Designing a Minibinder for a Single-Stranded DNA-Binding Protein

How does a small protein grip a surface where greasy side chains lie among charged ones? Covering the first can pay, while burying the second without a partner is costly. That is the problem posed by this single-stranded DNA-binding protein from a Saprospiraceae bacterium. Every structure and binding verdict here comes from computation, not experiment.

Target sequence: MKNLVNRVQLIGHLGKDAEAIDVGNGKRLAKVTLATNNTYYGKDGNKIENTDWHNLVAWGKTAELMTSLGTKGSKMAVSGKISTRHYEDKEGVKKYITEIIVDEFMMVGEKIQKPF

Starting binder: QSYLALLRAYLAAAGIPYQVQSLSHSEPIEGDEEVFEEAGRVFRETGDADAFILAFMRYRREAREREAQ

The two are predicted to dock like this:
């Protein structure tokens, strides 16, 4: 199977409307955040709820579709790869940003829509 | 989207309580029936509609990549 070295799949809810970003030369870029929730129990049996935020990035046709279909609060299943890049802030401090480069997505939900 | 209709029909027939509203890759491919059955087995084993969707996306991507070679 190809592309197994760097593959991630997530299901979550969009934190905002997907945003199209025009980077010139006809290239399309889209960005959005995806929230994934966990619930687990600690050593004492206490319920622990955790939300992780993921930066989704899409290019080209996928970006156009994600912008058209991705609205705040919508449930999305996504498949893509992890990409980590860095930059220096205005103080010269190296910063890292981890993004998911979206290859495929589906807008999904249960027949009886559940709250996030 | 004719493929979306096929997927929705499968979900209904298999008793999977899930709506699919749209797909980023909506064109039918060779092997779609096998993809439905493989992902459907994941649902039958887990009872989890999210697990079905993730399996479906994985198997369909793999089938699409094989067809494109």
């Amino acid at each position: 199977m190809k592309n197994l070295v760097n593959r991630v799949q997530l299901i979550g809810h969009l934190g905002k409307d997907a945003e199209a970003i025009d980077v010139g030369n006809g290239k399309r870029l889209a960005k959005v955040t995806l929230a994934t929730n966990n619930t687990y129990y600690g050593k004492d049996g206490n319920k622990i709820e955790n939300t992780d935020w993921h930066n989704l990035v899409a290019w080209g046709k996928t970006a156009e579709l994600m912008t058209s279909l991705g609205t705040k609060g919508s449930k999305m299943a996504v498949s893509g790869k992890i990409s980590t890049r860095h930059y220096e802030d205005k103080e010269g401090v190296k910063k890292y940003i981890t993004e998911i480069i979206v290859d495929e997505f589906m807008m999904v939900g249960e027949k009886i829509q559940k709250p996030f | 989207q004719s493929y979306l209709a096929l997927l929705r029909a499968y979900l209904a027939a298999a008793g999977i309580p899930y709506q699919v509203q749209s797909l980023s890759h909506s064109e039918p491919i060779e092997g779609d029936e096998e993809v439905f059955e493989e992902a459907g087995r994941v649902f039958r084993e887990t009872g989890d509609a999210d697990a079905f969707i993730l399996a479906f996306m994985r198997y369909r991507r793999e089938a699409r990549e094989r067809e494109a070679q």

The 69-residue binder starts with a strand paired against target residues 105 to 107 and its third helix resting nearby. Each mutant is built on the current lead and compared with it. Residues belong to the binder unless marked as the target's.

Is the mutant with p.Tyr3Phe, p.Gln21Glu, p.Ser22Phe and p.Phe43Tyr an improvement on the start? Prediction: yes, and it becomes the current lead. On the strand, Phe22 keeps serine's contacts with target Leu69 and Met107 and adds target Leu65 and Phe105, a greasy patch suited to a ring. Glu21 retains its backbone bond to target Met107 but leaves target Val108. Helix positions 3 and 43 make no lasting contact. Phe22 is a plausible contributor, though four substitutions share the result.

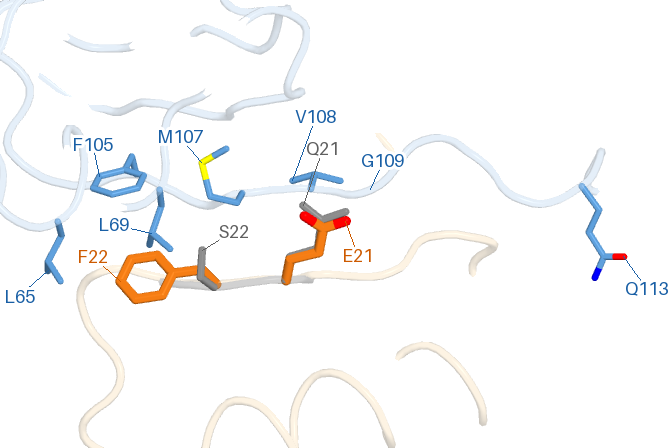
The substitutions p.Ser22Phe and p.Gln21Glu near target Leu65, Leu69, Phe105 and Met107, with old side chains gray, new ones orange and target residues blue. In every panel, a dashed line is a polar contact in that particular model; the text goes by what most predictions agree on, which may be fewer bonds.

How does p.Leu23His affect the favourability of binding? Prediction: it goes down. Strand residue Leu23 lies against target Met106. Histidine keeps that contact and hydrogen-bonds to target Glu104, but Met57 loses target Phe105. A polar ring may be a poorer neighbour for methionine.

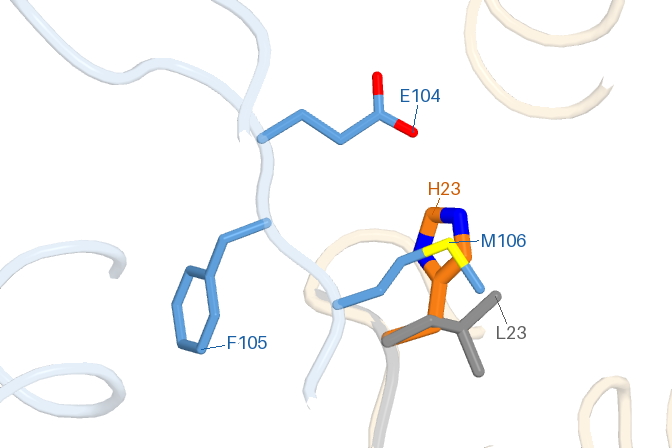
Here p.Leu23His appears with target Glu104, Phe105 and Met106.

Is p.Tyr43Ser a help, a hindrance or neither? Prediction: a large hindrance. Neither residue holds the target from this second-helix position, yet Glu21 loses target Met107 and Phe22 loses target Leu65. An aromatic ring here may support the fold that presents the strand.

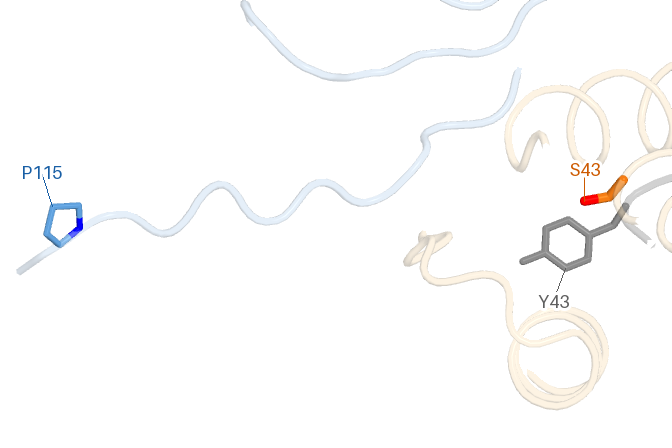
The substitution p.Tyr43Ser is drawn with target Pro115.

Does p.Met57Arg with p.Arg61Gln improve on the current lead? Prediction: no, it is a long step backward, with no reliable binding arrangement. In the lead's third helix, Met57 nestles among target Ala77, Val78 and Met106, and Arg61 rests on target Arg7. Forcing a charge into methionine's greasy seat is the likelier trouble, but the two are not separated.

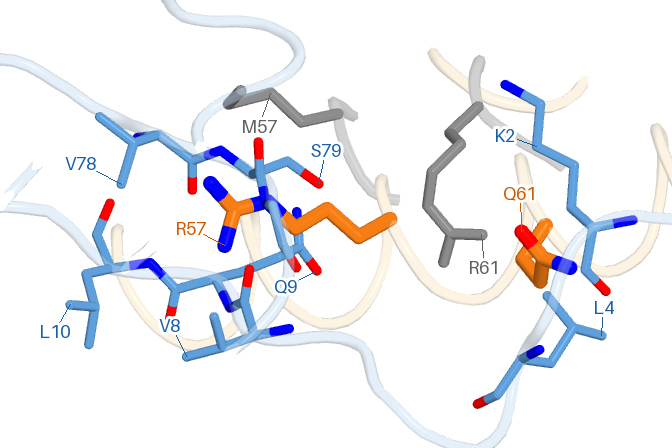
The p.Met57Arg and p.Arg61Gln mutant is laid onto the earlier pose, near target Gln9, Val78 and Ser79.

What does p.Glu65Asp do to binding? Prediction: it is essentially unaffected. Late in the third helix, glutamate touches target Lys2, whereas the shorter aspartate only grazes target Asn3 and Arg7. Arg61 and Arg64 gain salt bridges to target Asp103, perhaps compensating. The lead stays.

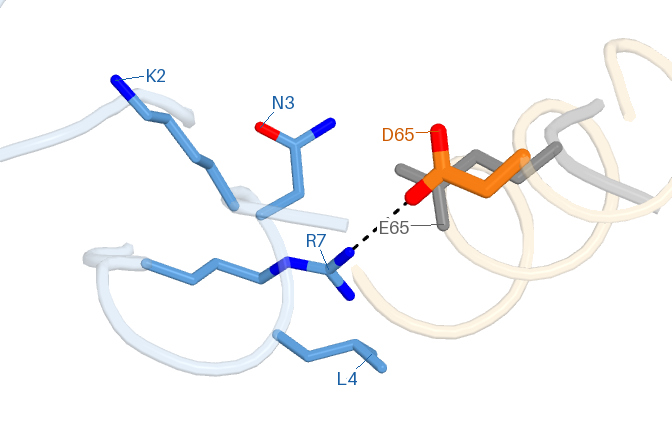
Here p.Glu65Asp is shown beside target Lys2, Asn3, Leu4 and Arg7.

What is the verdict on p.Phe22Val? Prediction: a hindrance. Valine preserves the backbone bond and touches target Leu69, Phe105 and Met107, but falls short of target Leu65. Being greasy seems insufficient without reach.

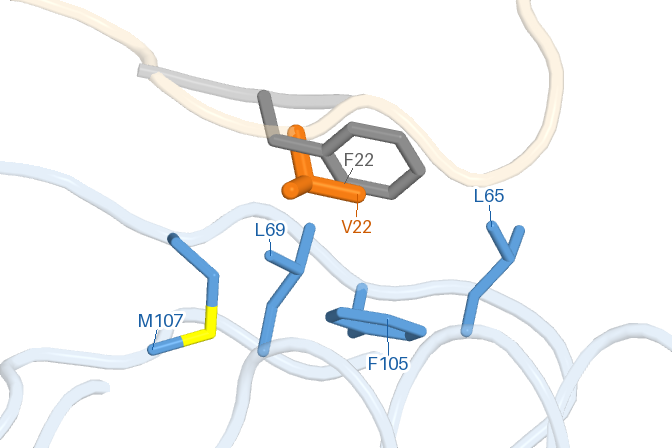
The substitution p.Phe22Val faces target Leu65, Leu69, Phe105 and Met107.

Is p.Ile53Lys an improvement? Prediction: no, it is far worse, and the complex cannot be placed with confidence. Ile53, in the third helix, presses on target Met106. Lysine would probably have to shed water from its charge in an oily setting.

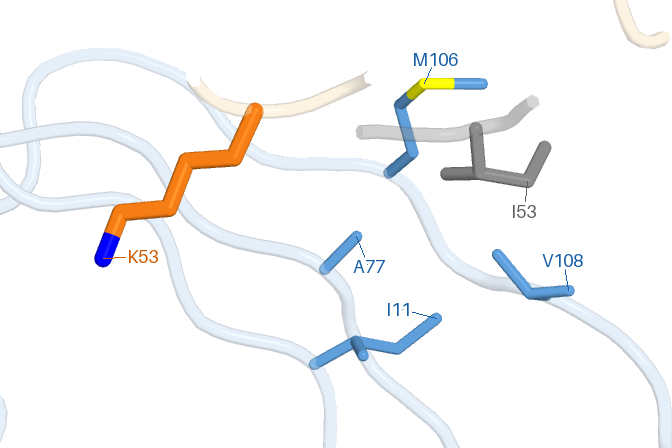
The p.Ile53Lys mutant is laid onto the earlier pose, with target Ile11, Ala77, Met106 and Val108.

How does binding respond to p.Phe22Arg? Prediction: it is about the same, so phenylalanine stays. Arginine keeps the backbone bond but packs only against target Leu69. Pro17 and His25 gain hydrogen bonds to the backbone of target Lys111 and Asp103, respectively, which may offset the loss. A ring is apparently not essential.

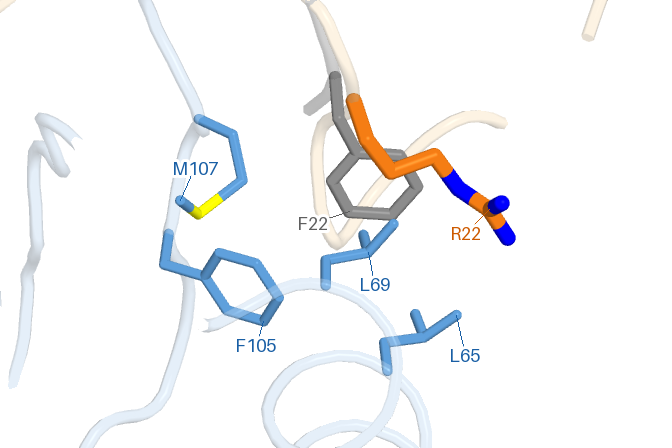
Here p.Phe22Arg appears with target Leu65, Leu69, Phe105 and Met107.

Do p.Ala9Glu and p.His25Gly together help or hinder? Prediction: they hinder. Position 9, in the first helix, stays clear of the target. In the loop after the strand, glycine gives up histidine's contact with target Glu104, and Phe56 also leaves target Met106. A looser loop could be responsible, though Glu9 cannot be excluded.

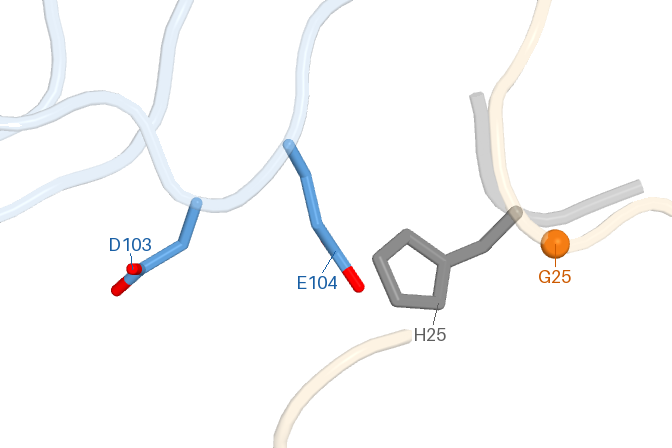
The substitution p.His25Gly is drawn near target Asp103 and Glu104.

Does p.Tyr18Glu with p.Gly31Ser improve on the current lead? Prediction: yes, and both are carried forward. Loop residue Tyr18 hydrogen-bonds to target Lys75. Glutamate makes that a salt bridge and gives up contact with target Glu110, a sensible match of charges. Loop position 31 has no lasting contact, but may still contribute.

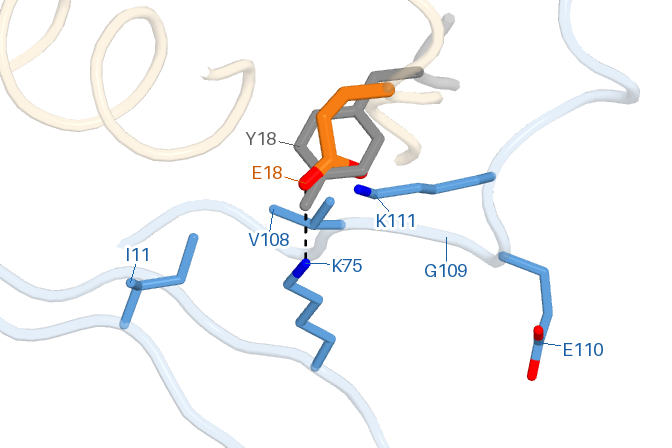
Here p.Tyr18Glu sits among target Lys75, Val108, Glu110 and Lys111.

How is binding affected by p.Glu18Tyr, p.Phe22Ser, p.His25Gly and p.Met57Leu together? Prediction: it falls sharply. The salt bridge to target Lys75 reverts to a hydrogen bond, Ser22 packs only on target Leu69, and positions 25 and 57 both lose target Glu104. With so much removed, no single substitution can be blamed.

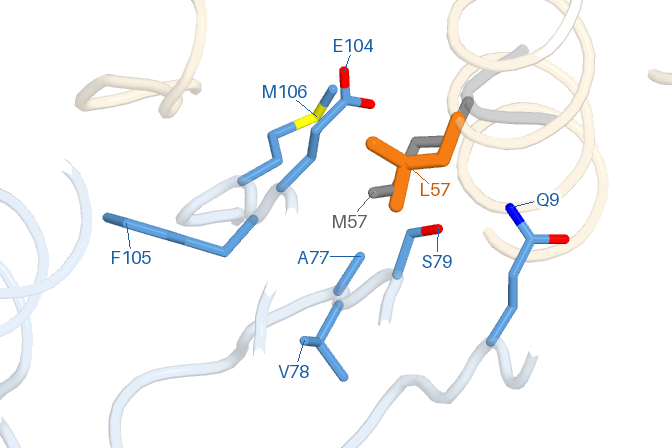
The substitution p.Met57Leu is shown with target Ala77, Val78, Glu104 and Met106.

Is p.Arg64Glu a help, a hindrance or neither? Prediction: a major hindrance. A salt bridge from the third helix to target Glu104 becomes a meeting of negative charges. Arg61 takes up that partner, leaving target Arg7, and Leu54 loses a hydrogen bond to target Gln9. Repulsion probably unsettles the helix's fit.

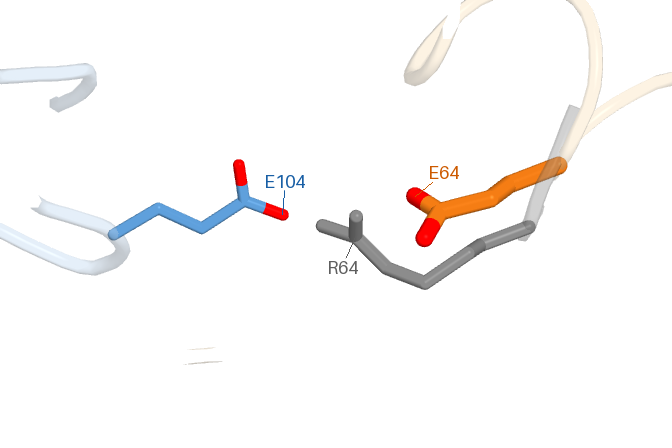
Here p.Arg64Glu faces target Glu104.

Is p.Gln19Glu with p.Ser24Glu an improvement? Prediction: no, a big step backward. These loop residues flank the strand. Position 19 loses its backbone bond to target Gly109, and Glu24 merely brushes target Phe105, whose backbone serine bonds through both main chain and side chain. The pairing seems to fray at each end.

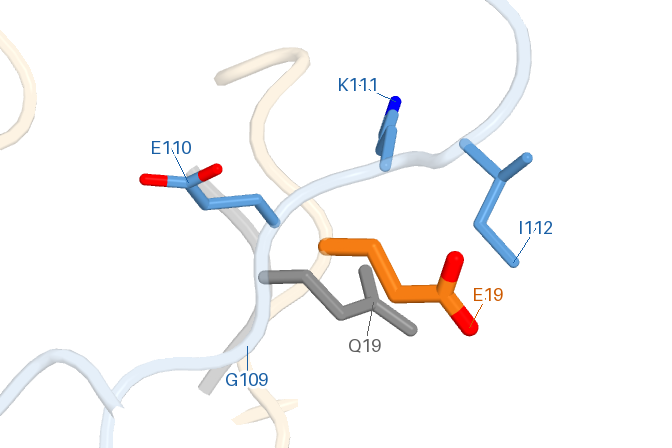
The substitution p.Gln19Glu appears beside target Gly109, Glu110, Lys111 and Ile112.

What happens to binding with p.Gln19Val and p.Ser24Val? Prediction: it drops steeply. Val19 touches only target Ile112, and Val24 has no lasting contact. Glu21's backbone bond to target Met107 and Glu18's salt bridge also vanish. Since these replacements are neutral, the shared problem is probably lost pairing rather than charge alone.

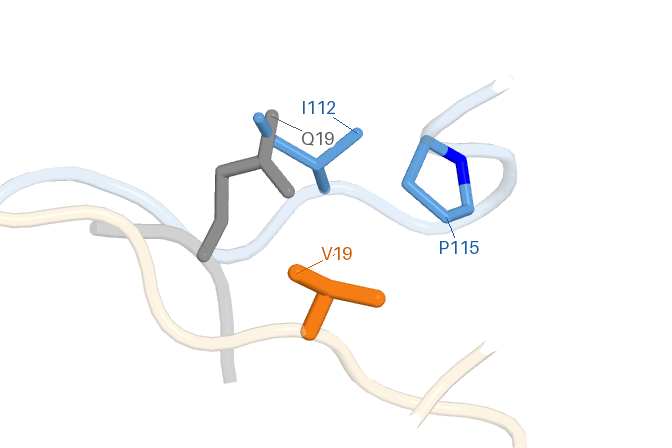
For p.Gln19Val, the old binder is laid onto the new pose, near target Ile112 and Pro115.

What is the verdict on p.Leu11Met? Prediction: a help, making this mutant the current lead. Neither side chain engages the target from the first helix, so the contacts offer no explanation. Packing within the binder is one possibility.

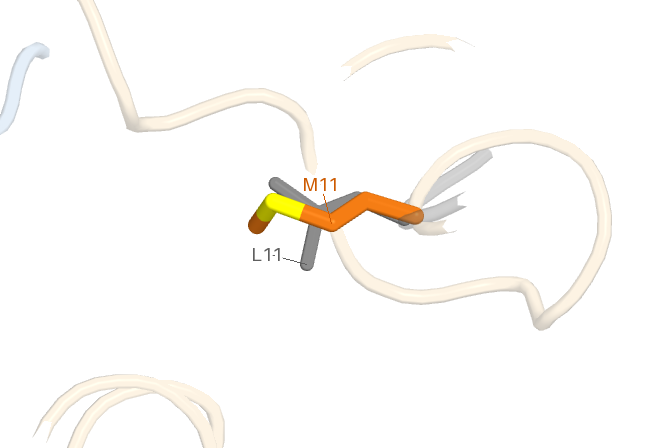
The substitution p.Leu11Met is shown with no target residue close enough to draw.

Does p.His25Pro improve on the current lead? Prediction: no, it is a step backward. Proline trades contact with target Glu104 for target Leu65. The glycine mutants also lose target Glu104, suggesting that histidine's contact is worth having.

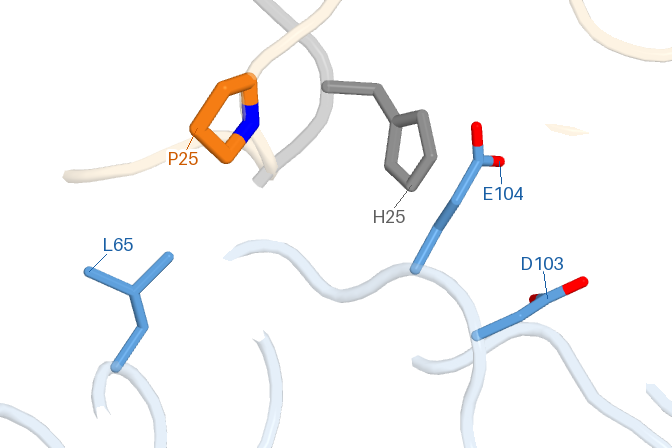
Here p.His25Pro appears with target Leu65, Asp103 and Glu104.

How does p.Leu6Met affect binding? Prediction: it is essentially unchanged, and leucine stays. This first-helix position makes no lasting target contact with either of these similarly greasy residues.

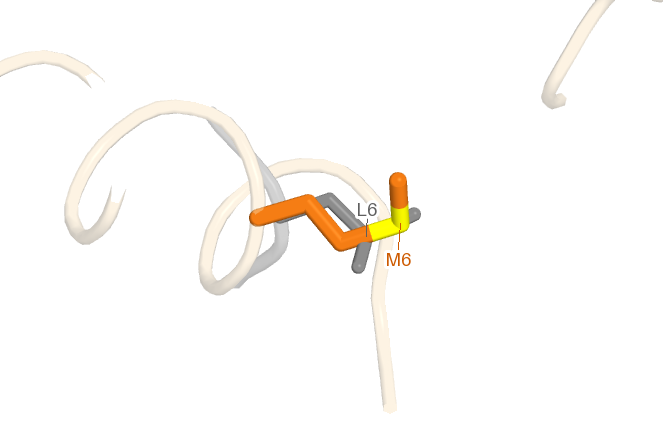
The substitution p.Leu6Met is drawn with no target residue in range.

Do p.Leu23Phe, p.Leu54Phe, p.Met57His and p.Glu65Asp together help or hinder? Prediction: they hinder greatly. Phe23 reaches target Leu69, Phe54 adds target Gln9 to its contact with target Ile11, and Asp65 leaves target Lys2. His57 swaps target Glu104 for target Ser79, while Ile53 loses target Met106. The rings may crowd the interface, but their effects cannot be separated.

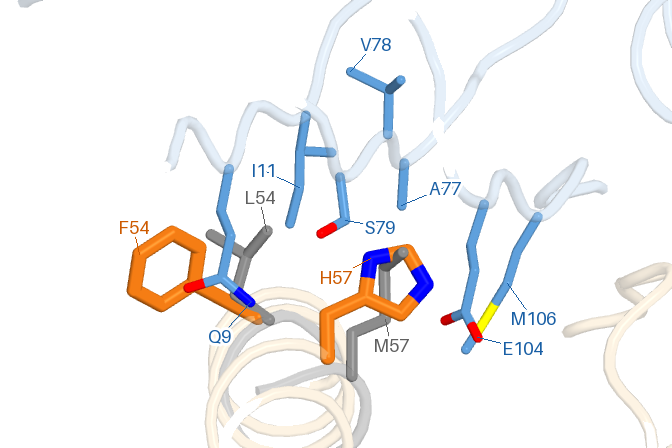
Here p.Met57His and p.Leu54Phe are shown with target Gln9, Ile11, Ala77, Val78 and Met106.

The best design overall is the lead reached with p.Leu11Met. It also carries p.Tyr3Phe, p.Tyr18Glu, p.Gln21Glu, p.Ser22Phe, p.Gly31Ser and p.Phe43Tyr, and is predicted to bind far better than the start, with a confidently modelled interface.

Final binder: QSFLALLRAYMAAAGIPEQVEFLSHSEPIESDEEVFEEAGRVYRETGDADAFILAFMRYRREAREREAQ

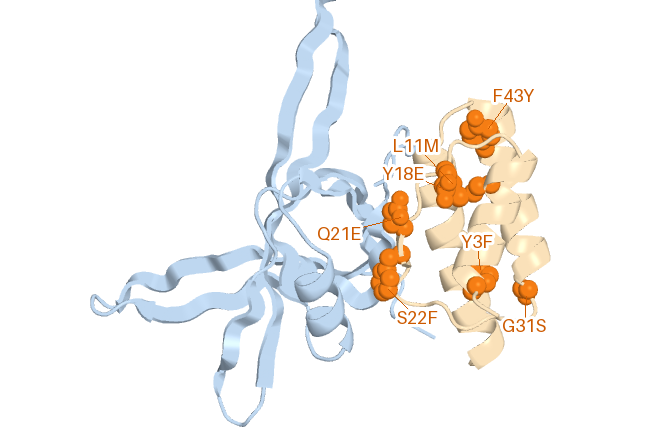
The whole final complex shows the target in pale blue, the binder in pale orange and the side chains that differ from the start as orange spheres.

So what does this target want? The predictions favor backbone pairing from Gln19, Glu21, Phe22 and Ser24 to target Gly109, Met107 and Phe105. Position 22 does best with a long side chain, phenylalanine or arginine, and position 23 prefers leucine to histidine. Greasy Val20, Ile53, Leu54, Phe56 and Met57 cover the patch around target Ile11, Ala77 and Met106. At its edge, Arg64 and His25 meet target Glu104, and Asp50 pairs with target Lys75. Glu18 arrives in a favored mutant, although its salt bridge is absent from the final model. Away from the interface, the predictions favor Met11 and an aromatic residue at 43.

They disfavor lysine at 53, an acid at 64 and proline at 25. Changes to Met57, or to Gln19 and Ser24, also call for caution, though these appear only in combined mutants.